Client: The target is PhoB, a phosphate regulon response regulator from Chitinophaga, possibly just one domain of it. Where does my antibody Fv sit?

Target: MEKTILIIERNTETVFFYRKLLPEHGYAIEHVSSDSQLLKYDFHIPDLFIINSRFLTLNECEICQHLKNGPLTKDVPVIIISGTRNMDVMAKQCGATALVEKPFTSANLLAVIKRCLGETGGQL

Starting Fv: VH: QVQLVQSGAEVKKPGSSVKVSCKASGYTFTDNNMNWVRQAPGQGLEYLGIIMSWAGFDNYNEKFKGRVTITADKSTSTAYMELSSLRSEDTAVYYCARGRGDDSDNDPSFAVWGQGTMVTVSS VL: DVVMTQSPLSLPVTLGQPASISCRSSQSLLESNGETYLYWFQQRPGQSPRRLIYQVSNRDSGVPDRFSGSGSGTDFTLKISRVEAEDVGVYYCMQFQDLIYTFGQGTKLEIK

Folding the sequences together gives this model.
Amino acid sequence: MEKTILIIERNTETVFFYRKLLPEHGYAIEHVSSDSQLLKYDFHIPDLFIINSRFLTLNECEICQHLKNGPLTKDVPVIIISGTRNMDVMAKQCGATALVEKPFTSANLLAVIKRCLGETGGQL
Amino acid sequence: QVQLVQSGAEVKKPGSSVKVSCKASGYTFTDNNMNWVRQAPGQGLEYLGIIMSWAGFDNYNEKFKGRVTITADKSTSTAYMELSSLRSEDTAVYYCARGRGDDSDNDPSFAVWGQGTMVTVSS
Amino acid sequence: DVVMTQSPLSLPVTLGQPASISCRSSQSLLESNGETYLYWFQQRPGQSPRRLIYQVSNRDSGVPDRFSGSGSGTDFTLKISRVEAEDVGVYYCMQFQDLIYTFGQGTKLEIK
């Protein structure tokens, strides 16, 4: 069964990077680019969330916490992509499953995705 | 202030290569994409390609695939566009344009442009 | 590849009068997520292009409210409600699909 990954990102160019990368590796992709859509849980529940950037009114941690507060989303693994060094402590406090630091390689990102999708229960 | 400052004008012979630089300031370079566009004299705008240095990803307009290479150096916050096997029809102003800003813009694509670099190809 | 066709290519306008520029794509720009990646740019003589409108109708910060964008599917319009002398230049639409940006030919706006 094909796993679905939902990208949380405002930048249309960045969403298309994931649209190029992820299907080539057997993943379905959806995205949320709107604070309203996110806050209302107006999306299909994926197998994995990737938080690629903050929104205007919500930082990455607040987005992660919002997902962890949703009854249908709370158990879905969350990856935070960060360009800010020393986000490891913040990612743990936010309930993120993993953090990927920018810049990254496609291989590194795909390895983290595979781990989070439950190959062994994903301790990081 | 977000700024994109490009290298100076160049005069090149047919068959050679040109490498244009675009130095970014006022934002975190590695969090952002960089696009390249050209404009021949008296002509419209033509897209060349993109670098997403934060993901090690580049993509090109098929018209230029094989002749254009877009790279970035994060230590200097500088993107580069190299065009090889130059012809007279490659005479143009070459622009870099940013895909993401520090402002509240929900879609940062092409919100900030460099000043342009004139490349003249003549024998 | 998506072809973007602007009309008119030349637009002489009397100061204070409205102007309208059409942009048509060879295929629908409506994405499966309900979004449309259609942009408008102004290029004043001797300057770099400046973005005016993103995603059909969203005006950039600092762009006067006399500029507005509209449209859907394959048909898009940039309107200037009252043309001012500083509006002289070339206007481009641009689309984004499949990691490729495509520009229209440009519309040269001039004051009569």

Consultant: On the helix carrying E13, F16 and F17, and on neighbouring loops. The structures and changes in binding I describe are all predictions rather than measurements. Numbering is sequential along each chain; antibody residues carry VH or VL, and the rest are the target's.

Client: What does the first trial, VH W54->T, do?

Consultant: Computed binding goes down sharply. In the parent, meaning the best design so far, this CDR-H2 tryptophan lies against T14, F17, K102 and F104, with a backbone hydrogen bond to F104. Threonine is probably too small to fill that space, and no reliable pose emerges.

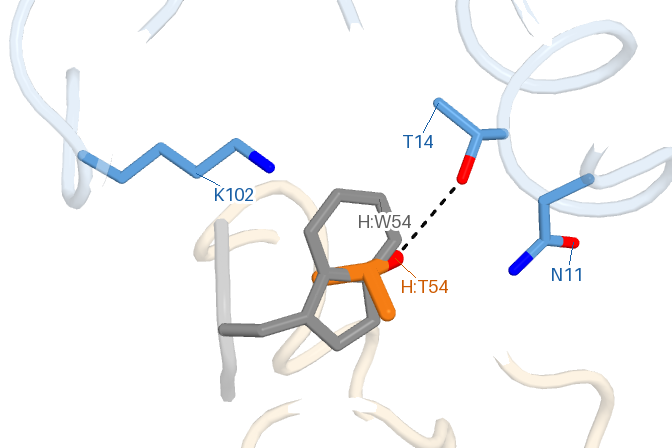
VH W54->T near target N11, T14 and K102, with the old binder overlaid on the new pose (old side chain gray, new orange, target blue). In every panel, a dashed line is a polar contact in that particular model; the discussion ignores those that don't recur across predictions.

Client: And VH F57->Y, in the same loop?

Consultant: Computed binding holds level. Both rings rest on F17 and K20. The added hydroxyl hydrogen-bonds to K20, while VH S109 loses its bond to E13. The parent stays.

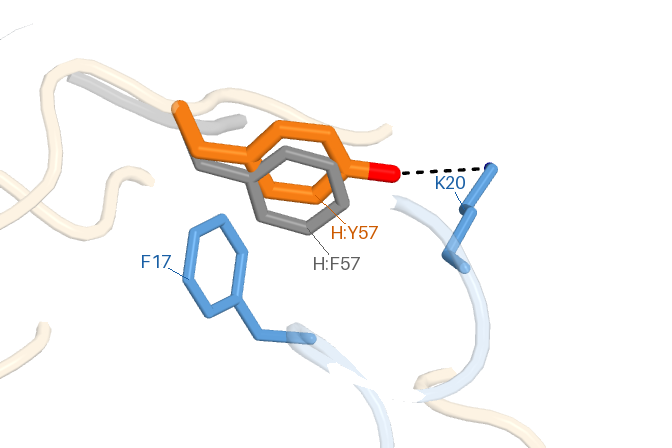
VH F57->Y beside target F17 and K20.

Client: What about VH I50->V with VL Y101->H?

Consultant: There is little change in computed binding. Both original residues touch E13, the tyrosine also through a hydrogen bond. Valine falls short and histidine only grazes it, so these contacts seem dispensable. Neither mutation is kept.

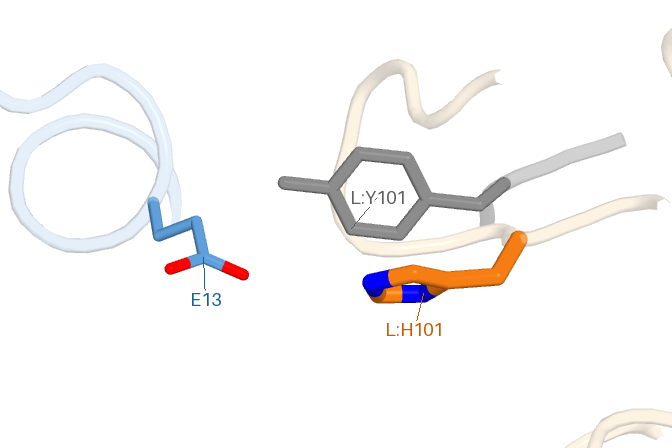
VL Y101->H beside target E13.

Client: How does VH T30->Q with VH W54->L fare?

Consultant: Computed binding goes far down, with no dependable pose. VH T30 only skims K102 in the parent, so I suspect the loss of the tryptophan's broad surface, but the trial doesn't separate the two.

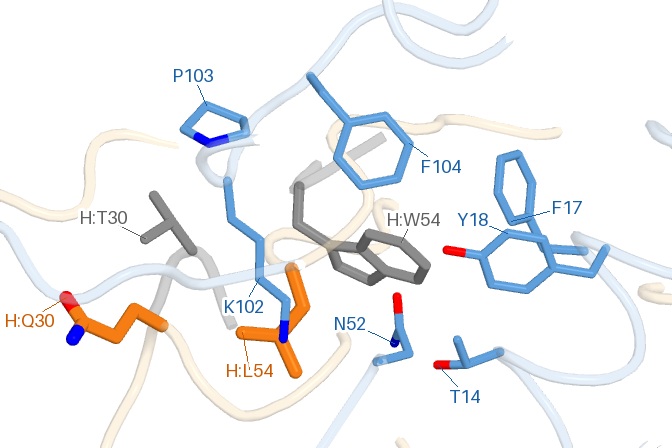
VH W54->L and VH T30->Q among target residues including F17, K102 and F104.

Client: What happens with VH I50->P?

Consultant: It takes computed binding steeply down, and the pose becomes uncertain. Valine gives up the same E13 contact without such a cost, so proline probably distorts the backbone supporting CDR-H2.

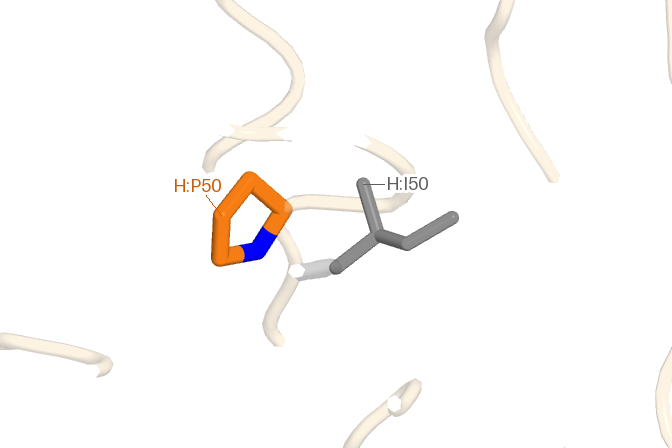
VH I50->P, with the old binder overlaid on the new pose and no target residue close enough to draw.

Client: And VH M52->R with VH S104->E?

Consultant: Computed binding goes down heavily, leaving no trustworthy pose. The methionine lies on E13 and F17, whereas the serine just brushes R10 and L56. Arginine might seem a partner for E13, but burying its charge beside F17 could be costly. Either mutation may be responsible.

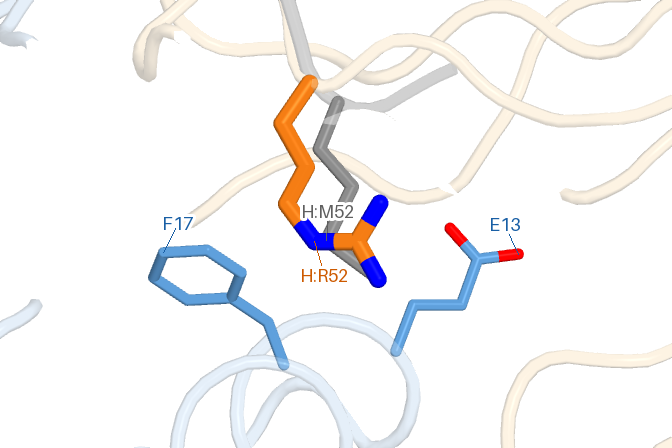
VH M52->R beside target E13 and F17.

Client: What comes of VL N33->D with VL D60->A?

Consultant: Computed binding goes up, and this becomes the parent. In CDR-L1, the asparagine hydrogen-bonds to H31; aspartate still leans on H31 and forms a salt bridge with R19. Elsewhere, VH N33 bonds to N11, VH D107 bonds to T12 and VL E31 meets F16, though VH R100 loses its salt bridge to E9. VL position 60 makes no lasting contact either way, so the new aspartate is the likelier contributor, without being isolated.

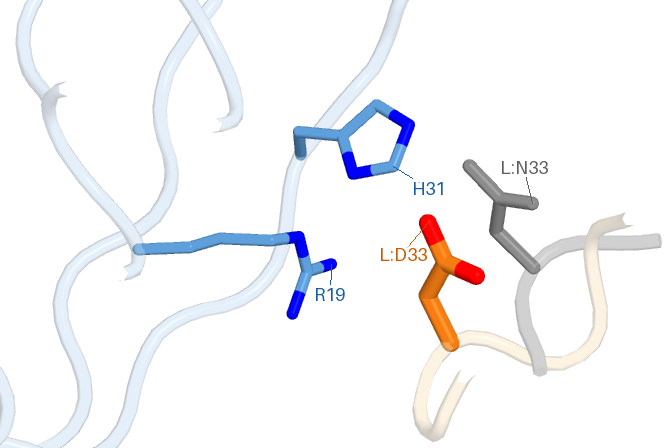
VL N33->D beside target R19 and H31.

Client: On that parent, what about VH F57->H with VH P108->N?

Consultant: Down goes computed binding, by a wide margin. Histidine still meets F17, but the asparagine loses proline's faint contact with R10 and N11. VH N35 and VH M52 also let go of E13, despite new hydrogen bonds elsewhere. A more polar ring or a looser CDR-H3 could be the cause.

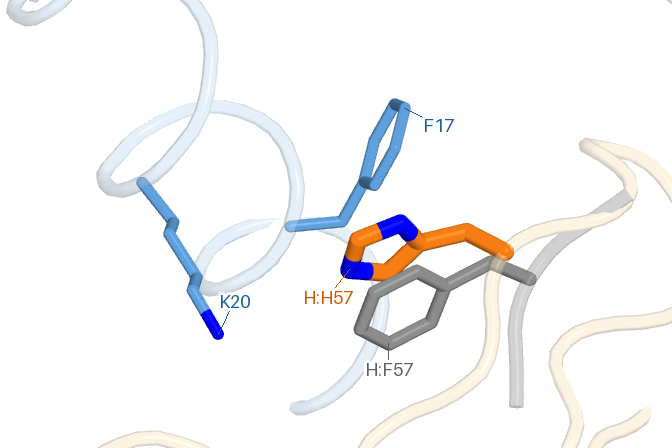
VH F57->H beside target F17 and K20.

Client: And VL F96->D?

Consultant: Computed binding goes down. This CDR-L3 ring covers T12, E13 and F16, while aspartate offers only a hydrogen bond to T12. Replacing nonpolar cover with a negative charge near E13 is probably a poor exchange.

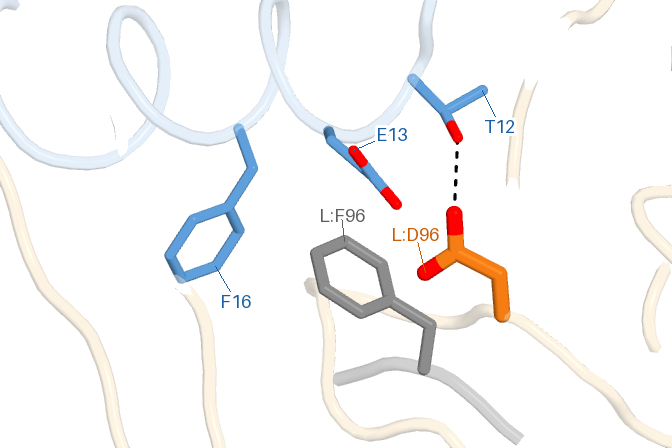
VL F96->D beside target T12, E13 and F16.

Client: What does VH G99->P do?

Consultant: It sends computed binding up, and is carried forward. Glycine has no stable contact here, at the start of CDR-H3, whereas proline rests against N11. VH P108 also settles onto N11 and VH S109 hydrogen-bonds to it, suggesting that proline's rigid ring steadies the loop. The gain comes even though VL D33 loses its salt bridge to R19.

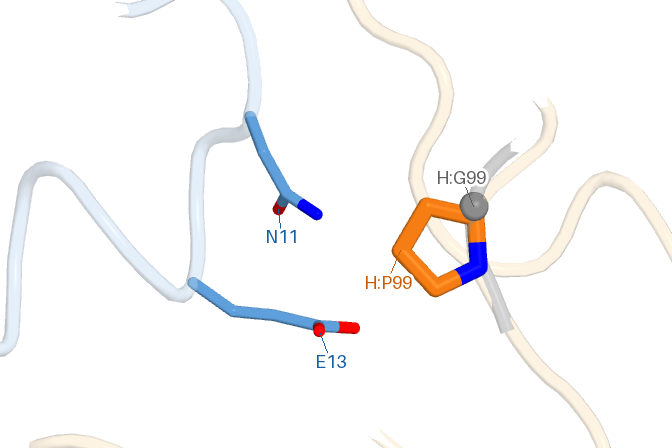
VH G99->P beside target N11 and E13.

Client: How about VH D105->N with VH S109->T?

Consultant: Computed binding is essentially unchanged, so the parent stays. Asparagine keeps the backbone hydrogen bond to R10, which needs no charge, and threonine's hydroxyl bonds to N11 as serine's does.

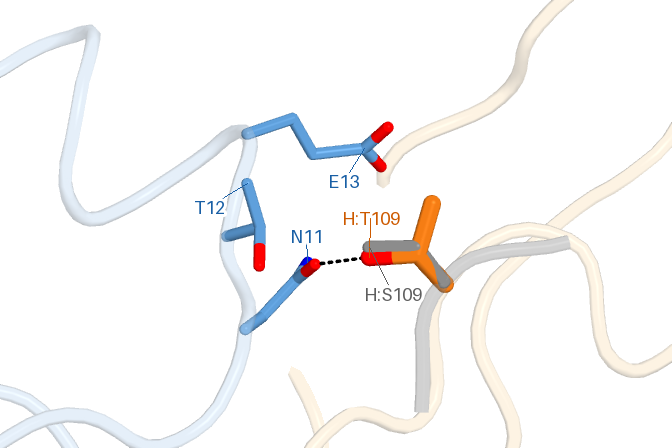
VH S109->T beside target N11, T12 and E13.

Client: And VH W54->L with VL Y37->S?

Consultant: That pair brings computed binding down. Leucine keeps the tryptophan's partners, which now include Y18, and the backbone bond to F104, though with a smaller surface. The tyrosine lies on T12 and F16, while serine scarcely reaches T12. VH P99 and VH P108 also come away from N11. Either loss of an aromatic side chain could matter.

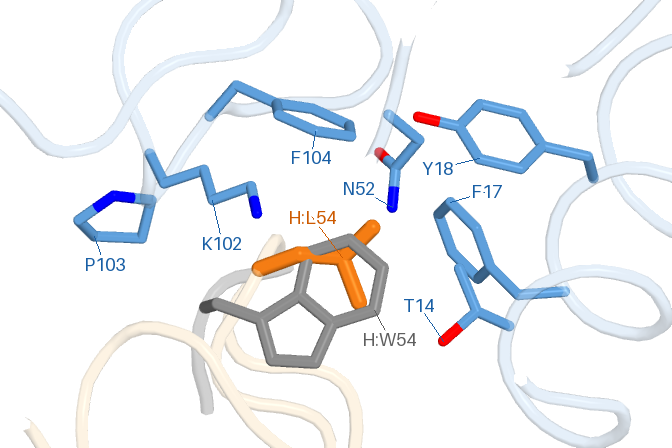
VH W54->L among target residues including T14, F17, Y18, K102 and F104.

Client: What about VH N35->Y with VH D102->V?

Consultant: Computed binding stays about where it is. Tyrosine preserves the hydrogen bond to E13 and adds packing there. Valine sits against R54 and L56, where aspartate hardly meets L56. The contacts don't explain why this brings no gain, and neither is kept.

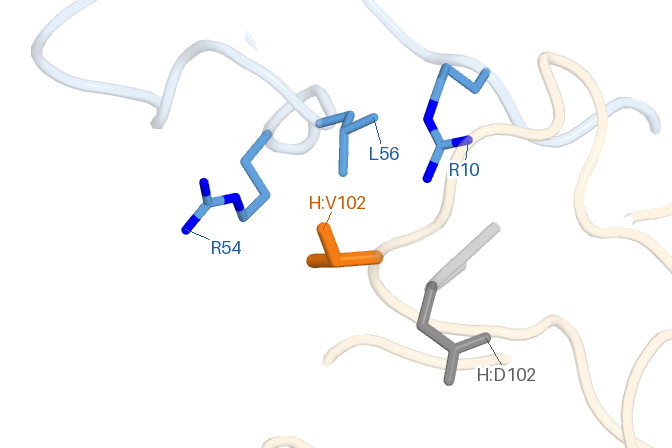
VH D102->V beside target R10, R54 and L56.

Client: And VH S109->I alone?

Consultant: No real shift in computed binding follows, so serine stays. Its hydrogen bond to N11 gives way to packing on E13. With threonine also tolerated, the position appears permissive.

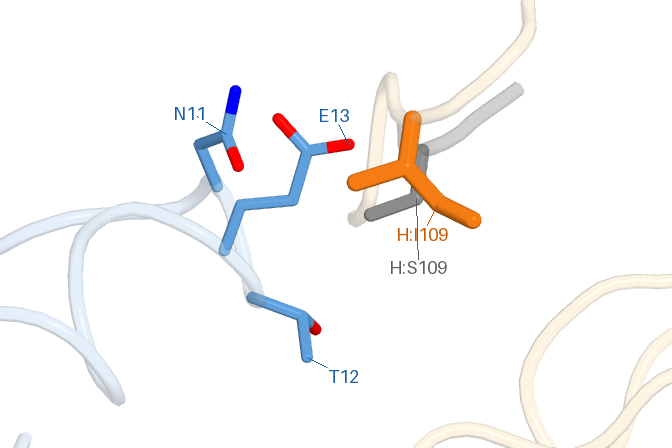
VH S109->I beside target N11, T12 and E13.

Client: What does VL S32->R with VL Y101->V give?

Consultant: Much the same computed binding as the parent. Serine's hydrogen bond to R19 disappears, with arginine only glancing off that like-charged residue, and valine loses tyrosine's hold on E13. New contacts, including VH P99 on E13 and VH F57 on K20, may compensate.

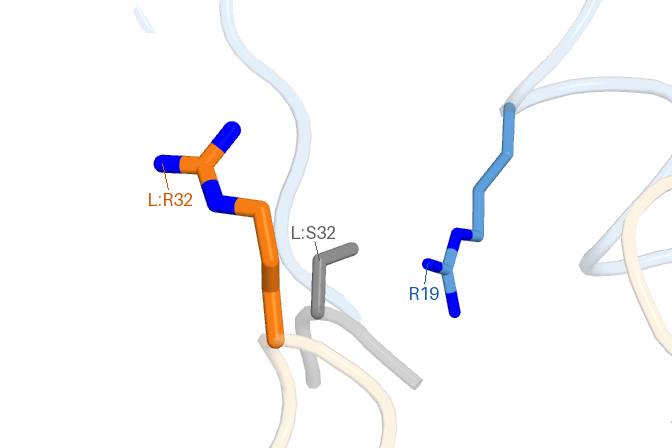
VL S32->R beside target R19.

Client: Which design comes out best overall?

Consultant: The one carrying VL N33->D, VL D60->A and VH G99->P. Its computed binding is far above the start's, and its interface is confidently predicted.

Final Fv: VH: QVQLVQSGAEVKKPGSSVKVSCKASGYTFTDNNMNWVRQAPGQGLEYLGIIMSWAGFDNYNEKFKGRVTITADKSTSTAYMELSSLRSEDTAVYYCARPRGDDSDNDPSFAVWGQGTMVTVSS VL: DVVMTQSPLSLPVTLGQPASISCRSSQSLLESDGETYLYWFQQRPGQSPRRLIYQVSNRASGVPDRFSGSGSGTDFTLKISRVEAEDVGVYYCMQFQDLIYTFGQGTKLEIK

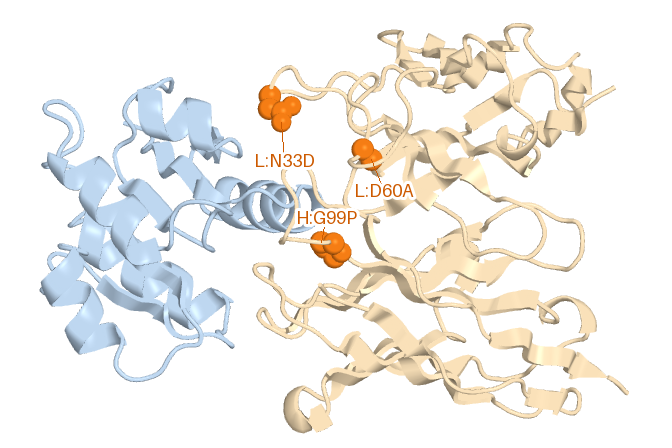
The whole final complex, with the target pale blue, the binder pale orange and the side chains that differ from the start as orange spheres.

Client: So what does this target want from a binder?

Consultant: The predictions favor broad nonpolar cover around its helix: tryptophan at VH 54 against F17 and F104, VH M52 and phenylalanine or tyrosine at VH 57 on F17, and VL F96 and VL Y37 over T12 and F16. The evidence is clearest for VH W54 and VL F96, where single mutations lower computed binding. The predictions also favor proline at VH 99 beside N11 and, less certainly, aspartate at VL 33 near R19 and H31.

In the modelled interface, VH N33 and VH N35 donate hydrogen bonds to E13, and CDR-H3 holds R10 largely through backbone bonds. VH 109 and VL 101 tolerate variety, and extra contacts alone need not help. The predictions argue against shrinking VH W54, placing proline at VH 50 or putting an acid at VL 96, and more tentatively against arginine at VH 52 or histidine at VH 57.